# Exploring a nanobody interface on a GIY-YIG nuclease family protein

The binder covers a mixed surface, where aromatic and aliphatic side chains on the target's strands lie beside a helix bearing both polar and nonpolar groups. The target is a GIY-YIG nuclease family protein from Flavobacteriaceae, and the binder is a nanobody (VHH). All structures and effects on binding here are a prediction model's presumably reasonable guesses, not measurements.

Target sequence: MQSIHHNGPVVQWIAPIAIGGSFKYQHIKMHYVYIIQSKIDNGFYVGETRDLVDRLTRHNTKELNAGITNRKIPWDYFYILKVKNSTVARKIERHIKKMKSRAYIENLRKYPEIATKLIEKYS

Starting nanobody: QLQLVESGGGLVQAGGSMRLSCAASGSIIKDIMGWHRQAPGKQRELVAAIIGRATIYDDSVKGRFTISRDNTKNTVYLQMNSLKVEDTAVYYCARSAYEDGRTRTYWGQGTQVTVSS

Folding the sequences together gives this model.
């Protein structure tokens, strides 16, 4: 709790450790670069998101999907890369899209060192 | 509603292995299924998750833990190898699903894993 007056002791923003082991679940929302694959034609689509369930649902629901993936429903996740923030996610997403290579996408899943190098480059 | 029942926890010596199971009362095929853990005095953290053909692991467990699922049995598994004392925690099965226009997460009751040195 923050102090409401300055000339006294600093407000104790004590985050008391809960006795008995009870803690609020606290998580840092991660960001993801994802690749989905269409079950219709095995085509790929590359994107990024903070919410993998919501994003896949929106791709797979005609009424929620105004994009190019609407015509190839259903989709399933093929590859996911956890990254620290949206800036890194967008740079890596753009890189993968620029490769325009099915083989590169398949290699991302097969060879983990590719993702390691991308994270190093764009972090 | 859909329920998650964890099993397989217990006491194990460091370096050992253990397999956790989480049985769901309904279909999990469209969902993110995962394992989280909470050690005493710590926040609950993601350990591993599986959605479609993709898997995600926390860096501290990569190479040691393997998540898998059997959609015909509506069950998700966590194979834990090379266990360390710092893996001691309550492990929770989690199901994340799209419901009523948003993502909702459901939790199992938790199963204790204790790794002794």
């Amino acid at each position: 709790m923050q102090s409401i007056h300055h000339n006294g002791p600093v407000v104790q923003w004590i985050a008391p450790i809960a006795i008995g082991g009870s803690f609020k679940y606290q998580h840092i929302k991660m960001h993801y670069v994802y690749i989905i694959q269409s079950k219709i034609d095995n085509g790929f689509y590359v994107g990024e998101t903070r919410d993998l369930v919501d994003r896949l649902t929106r791709h797979n629901t005609k009424e929620l999907n105004a994009g190019i993936t609407n015509r190839k429903i259903p989709w399933d996740y093929f590859y996911i890369l956890k990254v620290k923030n949206s800036t890194v996610a967008r740079k890596i997403e753009r890189h993968i899209k620029k490769m325009k290579s099915r083989a590169y996408i398949e290699n991302l899943r097969k060879y983990p060192e590719i993702a390691t190098k991308l994270i190093e480059k764009y972090s | 509603q859909l329920q998650l029942v964890e099993s397989g926890g217990g006491l194990v010596q460091a370096g050992g292995s253990m397999r956790l199971s989480c049985a769901a009362s309904g279909s999990i095929i469209k969902d993110i299924m995962g394992w989280h853990r909470q050690a005493p005095g710590k926040q609950r953290e993601l350990v591993a998750a599986i959605i479609g053909r993709a898997t995600i692991y926390d860096d501290s467990v990569k190479g040691r833990f393997t998540i898998s699922r059997d959609n015909t049995k509506n069950t998700v598994y966590l194979q834990m190898n090379s266990l360390k004392v710092e893996d001691t925690a309550v492990y929770y099965c989690a199901r994340s699903a799209y419901e009523d226009g948003r993502t909702r997460t459901y939790w199992g009751q938790g199963t204790q894993v204790t790794v002794s040195s």

Numbering runs sequentially along each chain and follows no antibody scheme. Each step mutates the best design so far and is compared with it.

## Step 1: R53G

Binder Arg53, in CDR2, hydrogen-bonds to target Gln37, pairs backbones with Tyr77, rests on Phe78 and sits near the like-charged Arg109. Replacing it with glycine is predicted to be tolerated, with about the same rank, and is not carried forward.

In a shifted pose, Gly53 keeps the backbone bond with target Tyr77 and adds one to Asp76. Relief from charge repulsion may offset the lost side-chain contacts.

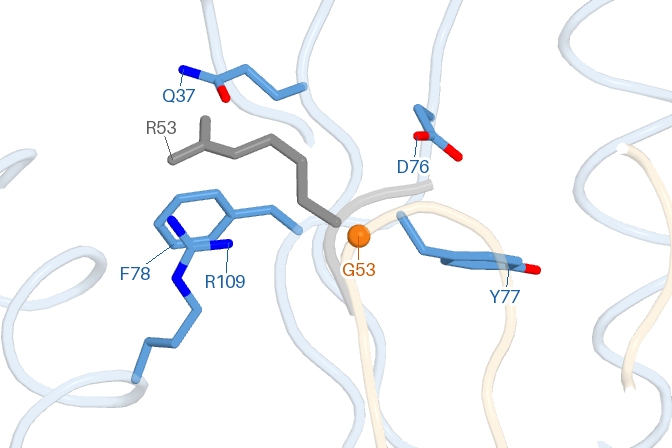
R53G, with the old side chain in gray, the new residue in orange, and target Gln37, Asp76, Tyr77, Phe78 and Arg109 in blue. Each close-up shows one of several predicted models, with close polar atoms joined by dashes; a bond that most other predictions lack is treated as absent in the text.

## Step 2: R104K

Binder Arg104, in CDR3, has no stable contact with the target, and lysine preserves its charge. Predicted binding is essentially unchanged, so the starting design stays.

The pose moves, but Lys104 finds no partner either, which probably explains the indifference.

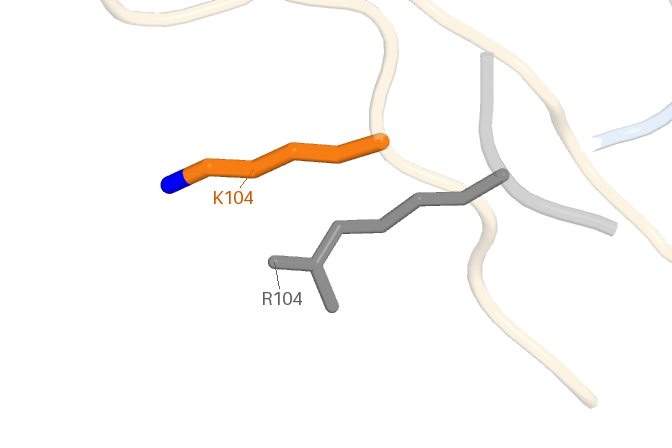
R104K, with no target residue near enough to draw.

## Step 3: A54Q and Y98F

Binder Ala54, in CDR2, lies against target Tyr77, Tyr79 and Ile80, while binder Tyr98, in CDR3, meets the target helix at Asp54 and Thr57. The double mutant ranks far better and becomes the best design so far.

Binder Gln54 contacts target Tyr77, Phe78 and Ile80 and hydrogen-bonds to the Phe78 backbone. Binder Phe98 keeps both helix contacts and adds target Arg58 and Leu64. As the pose shifts, binder His36 reaches target Ile28, and binder Arg44 meets target Ala15 and bonds through its backbone to Gln26. Binder Arg53 loses its hydrogen bonds to target Gln37 and Tyr77.

Glutamine plausibly satisfies an exposed strand backbone that alanine cannot, and phenylalanine has no hydroxyl to strip of water. This step alone cannot divide the credit.

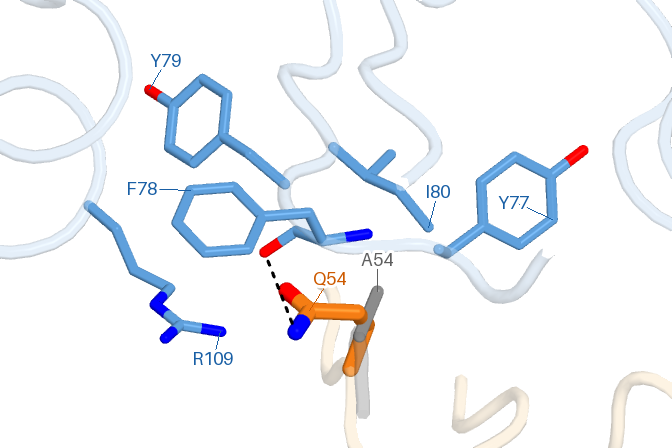
A54Q beside target Tyr77, Phe78, Tyr79, Ile80 and Arg109.

## Step 4: D31Y and Y106W

Binder Asp31, in CDR1, grazes target Val53, and binder Tyr106, in CDR3, lies on target Gln2 and Ser3. Enlarging both is predicted to be severely damaging, and neither mutation is kept.

The variant cannot be placed reliably on the target. Either larger ring might crowd the interface, but no contacts are available to confirm this.

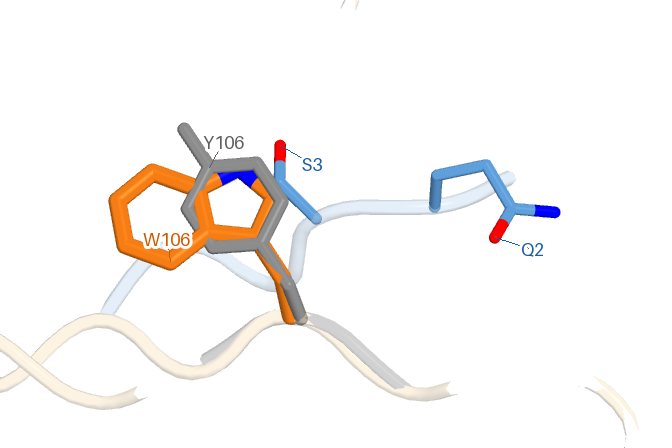
Y106W laid onto the earlier design's pose, with target Gln2 and Ser3.

## Step 5: R102Y

Binder Arg102, in CDR3, hydrogen-bonds to His5 and Asn7 in the target's N-terminal loop and also leans on His5. With tyrosine here, predicted binding is much weaker, so arginine stays.

Tyr102 still touches target His5 but makes neither hydrogen bond, and binder Gln43 loses target Gln26. Packing alone seems a poor substitute for arginine's polar contacts.

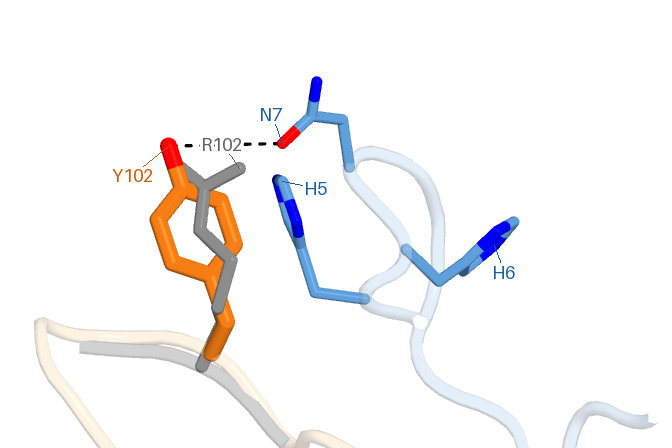
R102Y beside target His5, His6 and Asn7.

## Step 6: A49Y

Binder Ala49, in CDR2, only brushes target Trp13. The tyrosine variant ranks far worse and is dropped.

No dependable pose emerges. A light contact need not mean spare room, and the ring probably exceeds the space available.

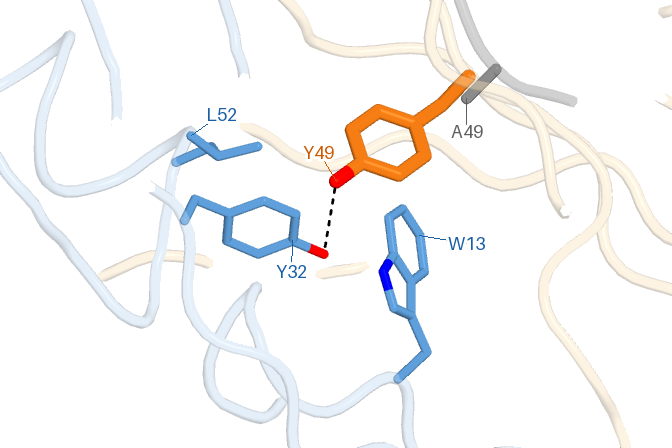
A49Y with target Trp13, Tyr32 and Leu52.

## Step 7: I51L and S96G

Binder Ile51, in CDR2, nestles against target Leu52, Val53 and Tyr77. Binder Ser96, in CDR3, hydrogen-bonds to both the backbone and side chain of target Gln12 and touches Trp13. Together the mutations are predicted to be very damaging and are discarded.

Leu51 loses target Val53, while Gly96 makes neither hydrogen bond and only skims target Trp13 and Val53. Binder Gln54 also stops packing against target Phe78. The missing serine hydroxyl is a likely cause, though leucine's different branching may contribute.

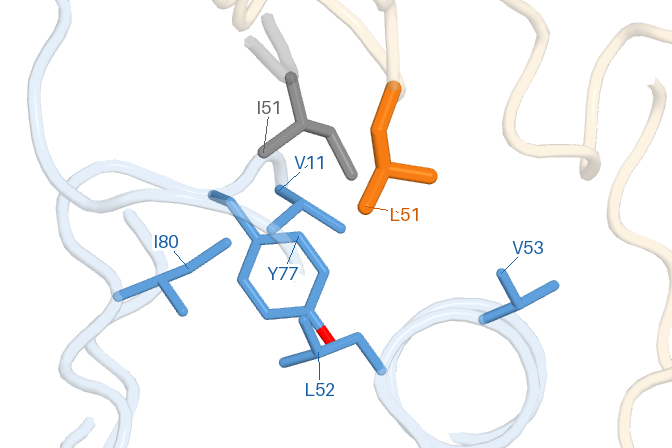
I51L among target Val11, Leu52, Val53, Tyr77 and Ile80.

## Step 8: F98Y and T105L

Both mutations fall in CDR3. Binder Phe98 covers target Asp54, Thr57, Arg58 and Leu64. Binder Thr105 pairs backbones with target Ile4, touches Trp13, and hydrogen-bonds to His6 and the Ile14 backbone. Predicted binding becomes far weaker, and the pair is set aside.

The binder's placement is now uncertain. Leucine adds bulk and cannot make threonine's side-chain hydrogen bonds, a plausible cost, but its effect is not separated from that of the restored tyrosine.

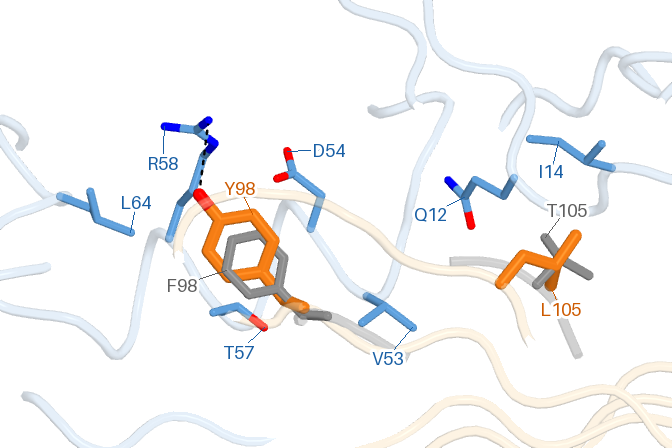
F98Y and T105L with target Gln12, Ile14, Asp54, Thr57, Arg58 and Leu64.

## Step 9: K30Q and I51M

Binder Lys30, in CDR1, just reaches target Val53, while binder Ile51 sits against target Leu52, Val53 and Tyr77. This variant ranks much worse and is not retained.

It has no trustworthy pose, so contacts cannot explain the result. Flexible methionine may fit the hydrophobic patch less well than isoleucine, or the lost positive charge may matter.

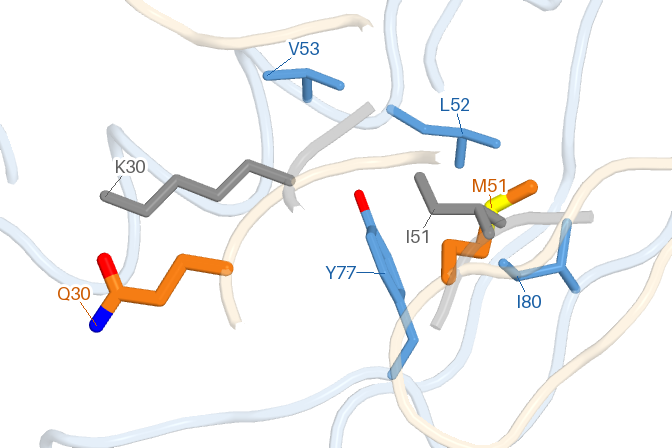
I51M and K30Q near target Leu52, Val53, Tyr77 and Ile80.

## Step 10: Q54A

Binder Gln54, which lies along target Tyr77, Phe78 and Ile80 and bonds to the Phe78 backbone, returns to alanine. The reversion is predicted to be strongly damaging, so glutamine remains.

Ala54 touches target Tyr77, Tyr79 and Ile80 without the hydrogen bond. Binder His36 and Arg44 both lose target Ile28, and binder Ile51 loses target Leu52. Because Phe98 is still present in the binder, this isolates a large contribution from glutamine, which may also seat the wider interface.

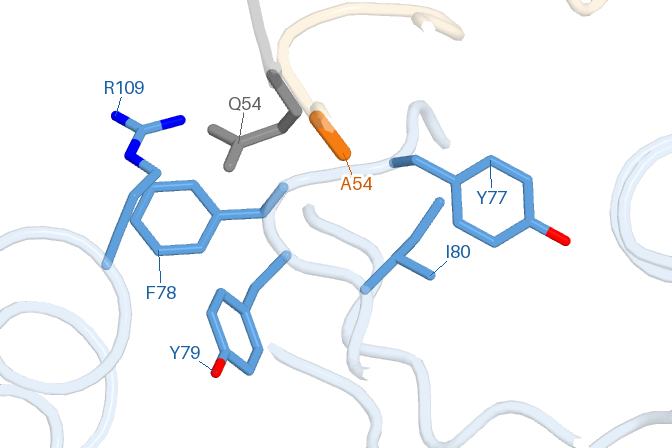
Q54A beside target Tyr77, Phe78, Tyr79, Ile80 and Arg109.

## Step 11: S96V and R102Q

Binder Ser96 bonds to target Gln12 and touches Trp13, and binder Arg102 bonds to target His5 and Asn7. With both CDR3 residues replaced, the design ranks far worse and is abandoned.

No reliable complex is predicted. Valine lacks serine's hydroxyl, and glutamine is shorter than arginine and uncharged, so both polar attachments could suffer.

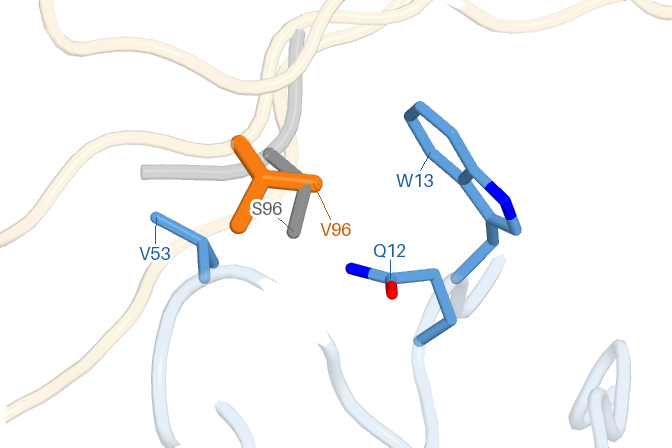
S96V laid onto the earlier design's pose, with target Gln12, Trp13 and Val53.

## Step 12: I32G and Y57W

Binder Ile32, in CDR1, contacts target Gln12, Trp13 and Val53, whereas binder Tyr57, in CDR2, grazes target Lys82. Predicted binding is much weaker for the pair, which is not kept.

The pose shifts, leaving Gly32 in faint contact with target Val53 and the Trp57 backbone bonded to target Lys82. Binder Thr103 gains a bond to the backbone of target Asp54, but framework His36, Gln43 and Arg44 lose target Ile28, Gln26 and Ala15, respectively. Removing isoleucine probably leaves a hydrophobic gap, although the tryptophan could also drive the movement.

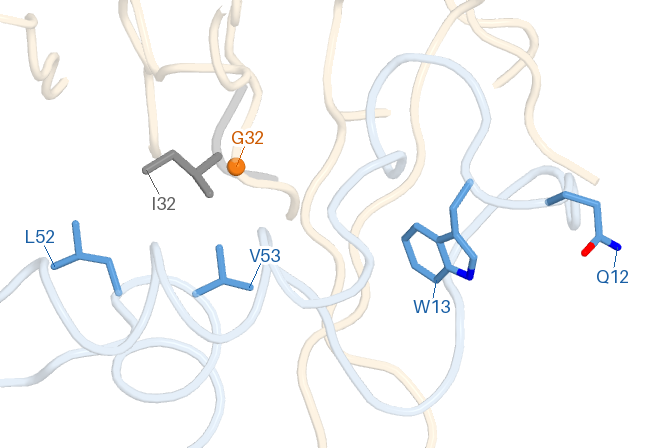
I32G with target Gln12, Trp13, Leu52 and Val53.

## Step 13: R102N

Binder Arg102, the partner of target His5 and Asn7, becomes a short amide. The mutation is predicted to be highly damaging, and arginine is retained.

Asn102 makes no lasting contact. Binder Leu46 gains target Lys82, while binder Arg44 loses its backbone bond to target Gln26. Polarity apparently does little here without arginine's reach or charge.

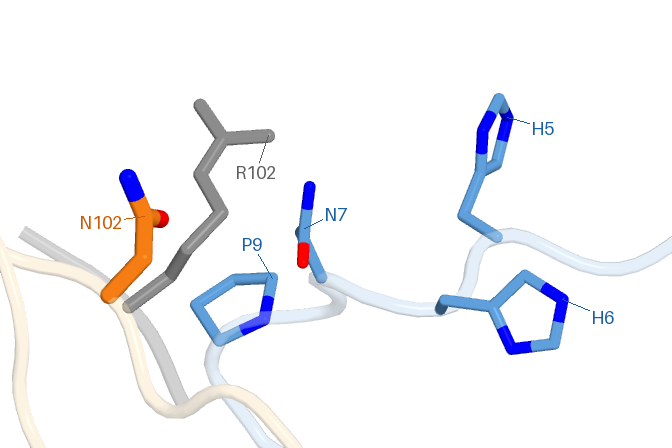
R102N near target His5, His6, Asn7 and Pro9.

## Step 14: A94M and F98T

In CDR3, binder Ala94 rests on target Trp13, and binder Phe98 spans target Asp54, Thr57, Arg58 and Leu64. The double mutant ranks far worse and is discarded.

Its pose is unresolved. Methionine may crowd the target's tryptophan, and threonine may be too small to cover the helix, but the two effects cannot be separated.

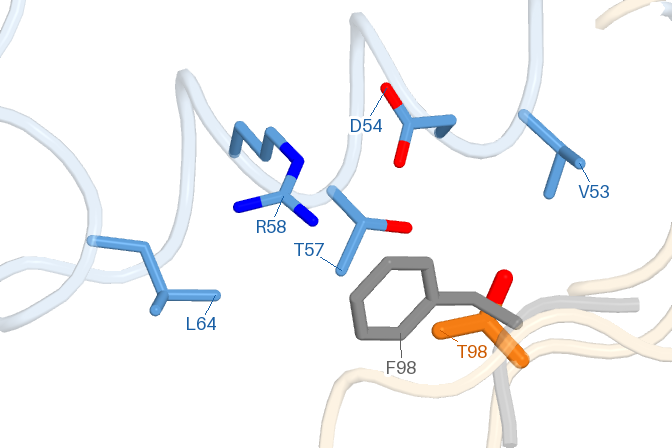
F98T laid onto the earlier design's pose, with target Val53, Asp54, Thr57, Arg58 and Leu64.

## Step 15: I32L

Binder Ile32, set against target Gln12, Trp13 and Val53, changes to its isomer leucine. This is predicted to be advantageous, and the variant becomes the best design so far.

Leu32 keeps target Gln12 and Trp13 but releases Val53, and binder Arg104 now touches target Ser3. Moving the branch point outward may ease the fit while preserving hydrophobic bulk, though the contacts alone do not clearly explain the gain.

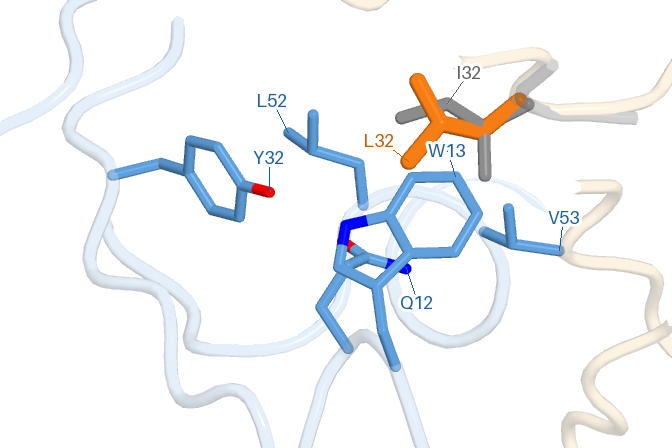
I32L among target Gln12, Trp13, Tyr32, Leu52 and Val53.

## Step 16: S96I

Binder Ser96, bonded to target Gln12 and touching Trp13, now changes on its own. Isoleucine makes predicted binding far weaker, so serine stays.

The variant has no credible placement. As with the glycine and valine variants, the result suggests a need for a small hydrogen-bonding side chain, and here no second mutation clouds the comparison.

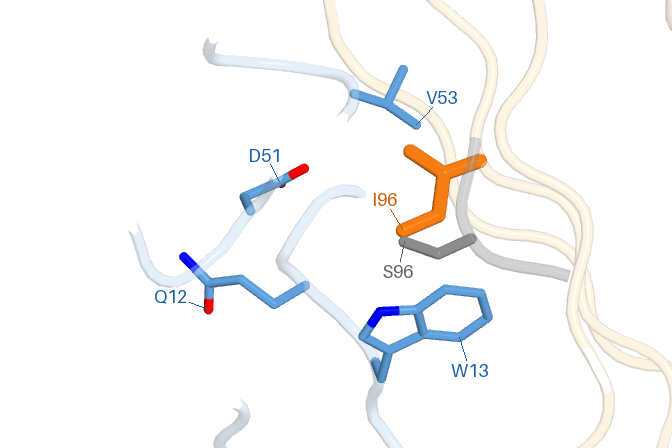
S96I with target Gln12, Trp13, Asp51 and Val53.

## Step 17: D58F and A94D

Binder Asp58, in CDR2, lightly touches target Lys82, and binder Ala94 lies on target Trp13. The combination ranks much worse and is dropped.

Neither new residue holds a contact in the shifted pose. Binder Leu32 loses target Gln12 and Trp13, and binder His36 also leaves Trp13, although binder Thr103 gains target Val53 and a bond to the Asp54 backbone. A carboxylate beside the tryptophan ring plausibly disrupts this cluster, but D58F may share the blame.

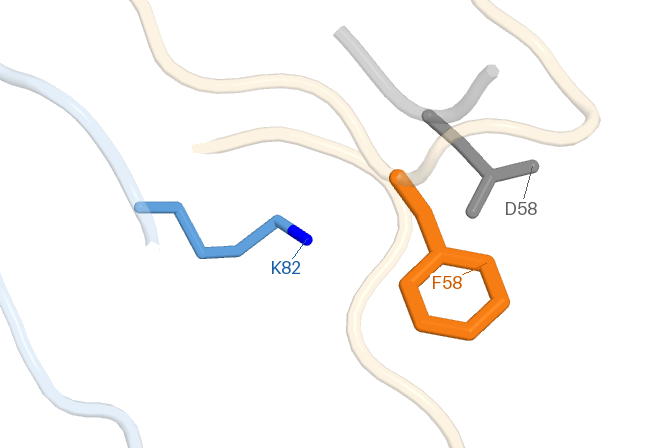
D58F near target Lys82.

## Step 18: L32M and F98Y

Binder Leu32 contacts target Gln12 and Trp13, and binder Phe98 now rests on target Asp54 and Thr57. The pair is predicted to be tolerated, ranking about level, and the best design so far is unchanged.

Met32 adds target Leu52 and Val53, while Tyr98 keeps both helix contacts. Binder Leu46 gains target Trp13 and binder Thr103 gains target Val53, but binder Arg104 loses target Ser3 and binder Thr105 its backbone pairing with target Ile4. These changes may cancel out. The tolerance of tyrosine also points to T105L as the likelier culprit in step 8, although the backgrounds differ.

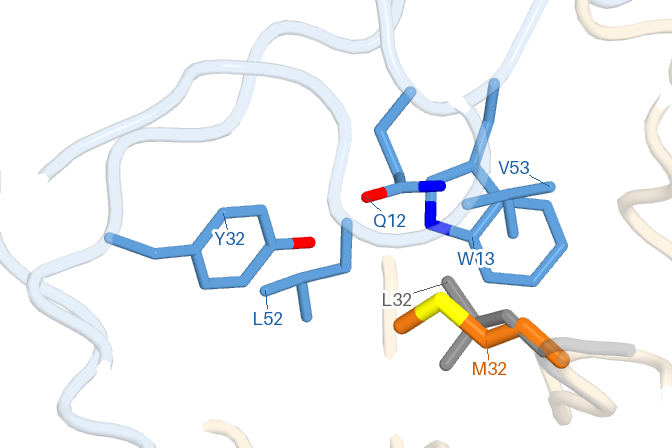
L32M among target Gln12, Trp13, Tyr32, Leu52 and Val53.

## Step 19: R102T and T105V

Binder Arg102 touches and hydrogen-bonds to target His5, while binder Thr105 bonds to the backbones of target Ile4 and Ile14. Predicted binding is much weaker, and neither mutation is carried forward.

Thr102 has no stable partner, and Val105 only lies against target Trp13. Binder Ile51 gains target Val53 and binder Trp107 gains target Trp13, while binder Arg104 loses target Ser3. Extra nonpolar contact apparently cannot replace the hydrogen bonds lost at the two sites.

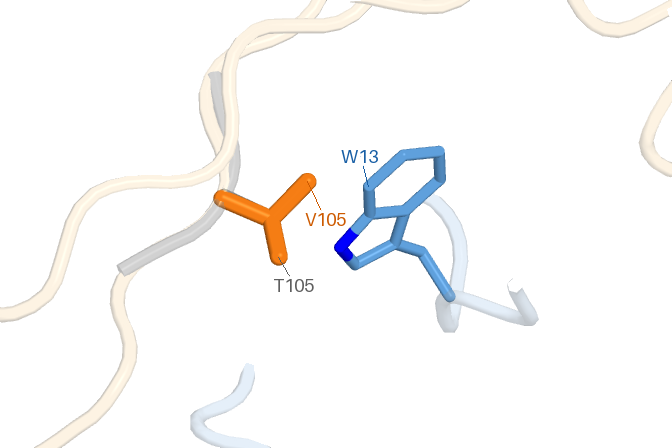
T105V beside target Trp13, with the old binder laid onto the new pose.

## The resulting design

The best design overall comes from step 15 and carries I32L, A54Q and Y98F. It ranks far better than the start, and its interface is predicted with confidence.

Final nanobody: QLQLVESGGGLVQAGGSMRLSCAASGSIIKDLMGWHRQAPGKQRELVAAIIGRQTIYDDSVKGRFTISRDNTKNTVYLQMNSLKVEDTAVYYCARSAFEDGRTRTYWGQGTQVTVSS

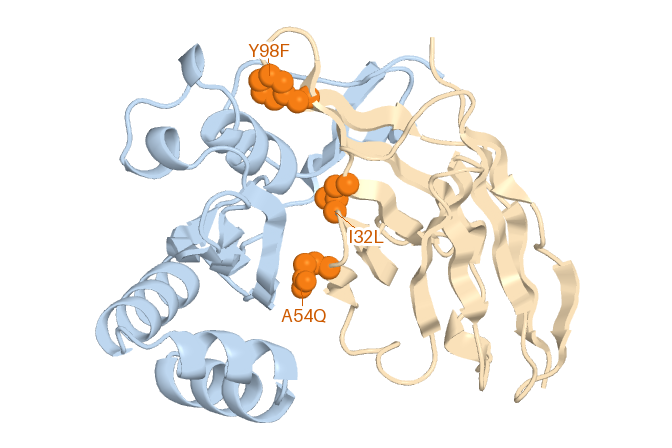
The whole final complex, with the target in pale blue, the binder in pale orange and side chains that differ from the start as orange spheres.

## What this target wants from a binder

The predictions favor hydrophobic packing held in place by well-positioned hydrogen bonds. On the binder, they favor glutamine at 54 for the backbone of target Phe78, serine at 96 for target Gln12, and arginine at 102 for target His5. Threonine at 105, bonding to the target's backbone, also appears preferred, though it is tested only in double mutants.

Around target Trp13, the favored binder residues are leucine at 32, with methionine apparently acceptable, and small alanines at 49 and probably 94. Binder Ile51 appears to suit target Leu52 and Tyr77, and either phenylalanine or tyrosine at 98 can cover the helix at target Asp54 and Thr57. Framework His36, Arg44 and Trp107 extend the modelled interface over target Ile28.

The predictions disfavor trading the polar anchors for nonpolar or shorter side chains, and adding bulk beside target Trp13. On the weaker evidence of paired mutations, they also argue against a charge at binder position 94, glycine at 32, and losing the aromatic ring at 98.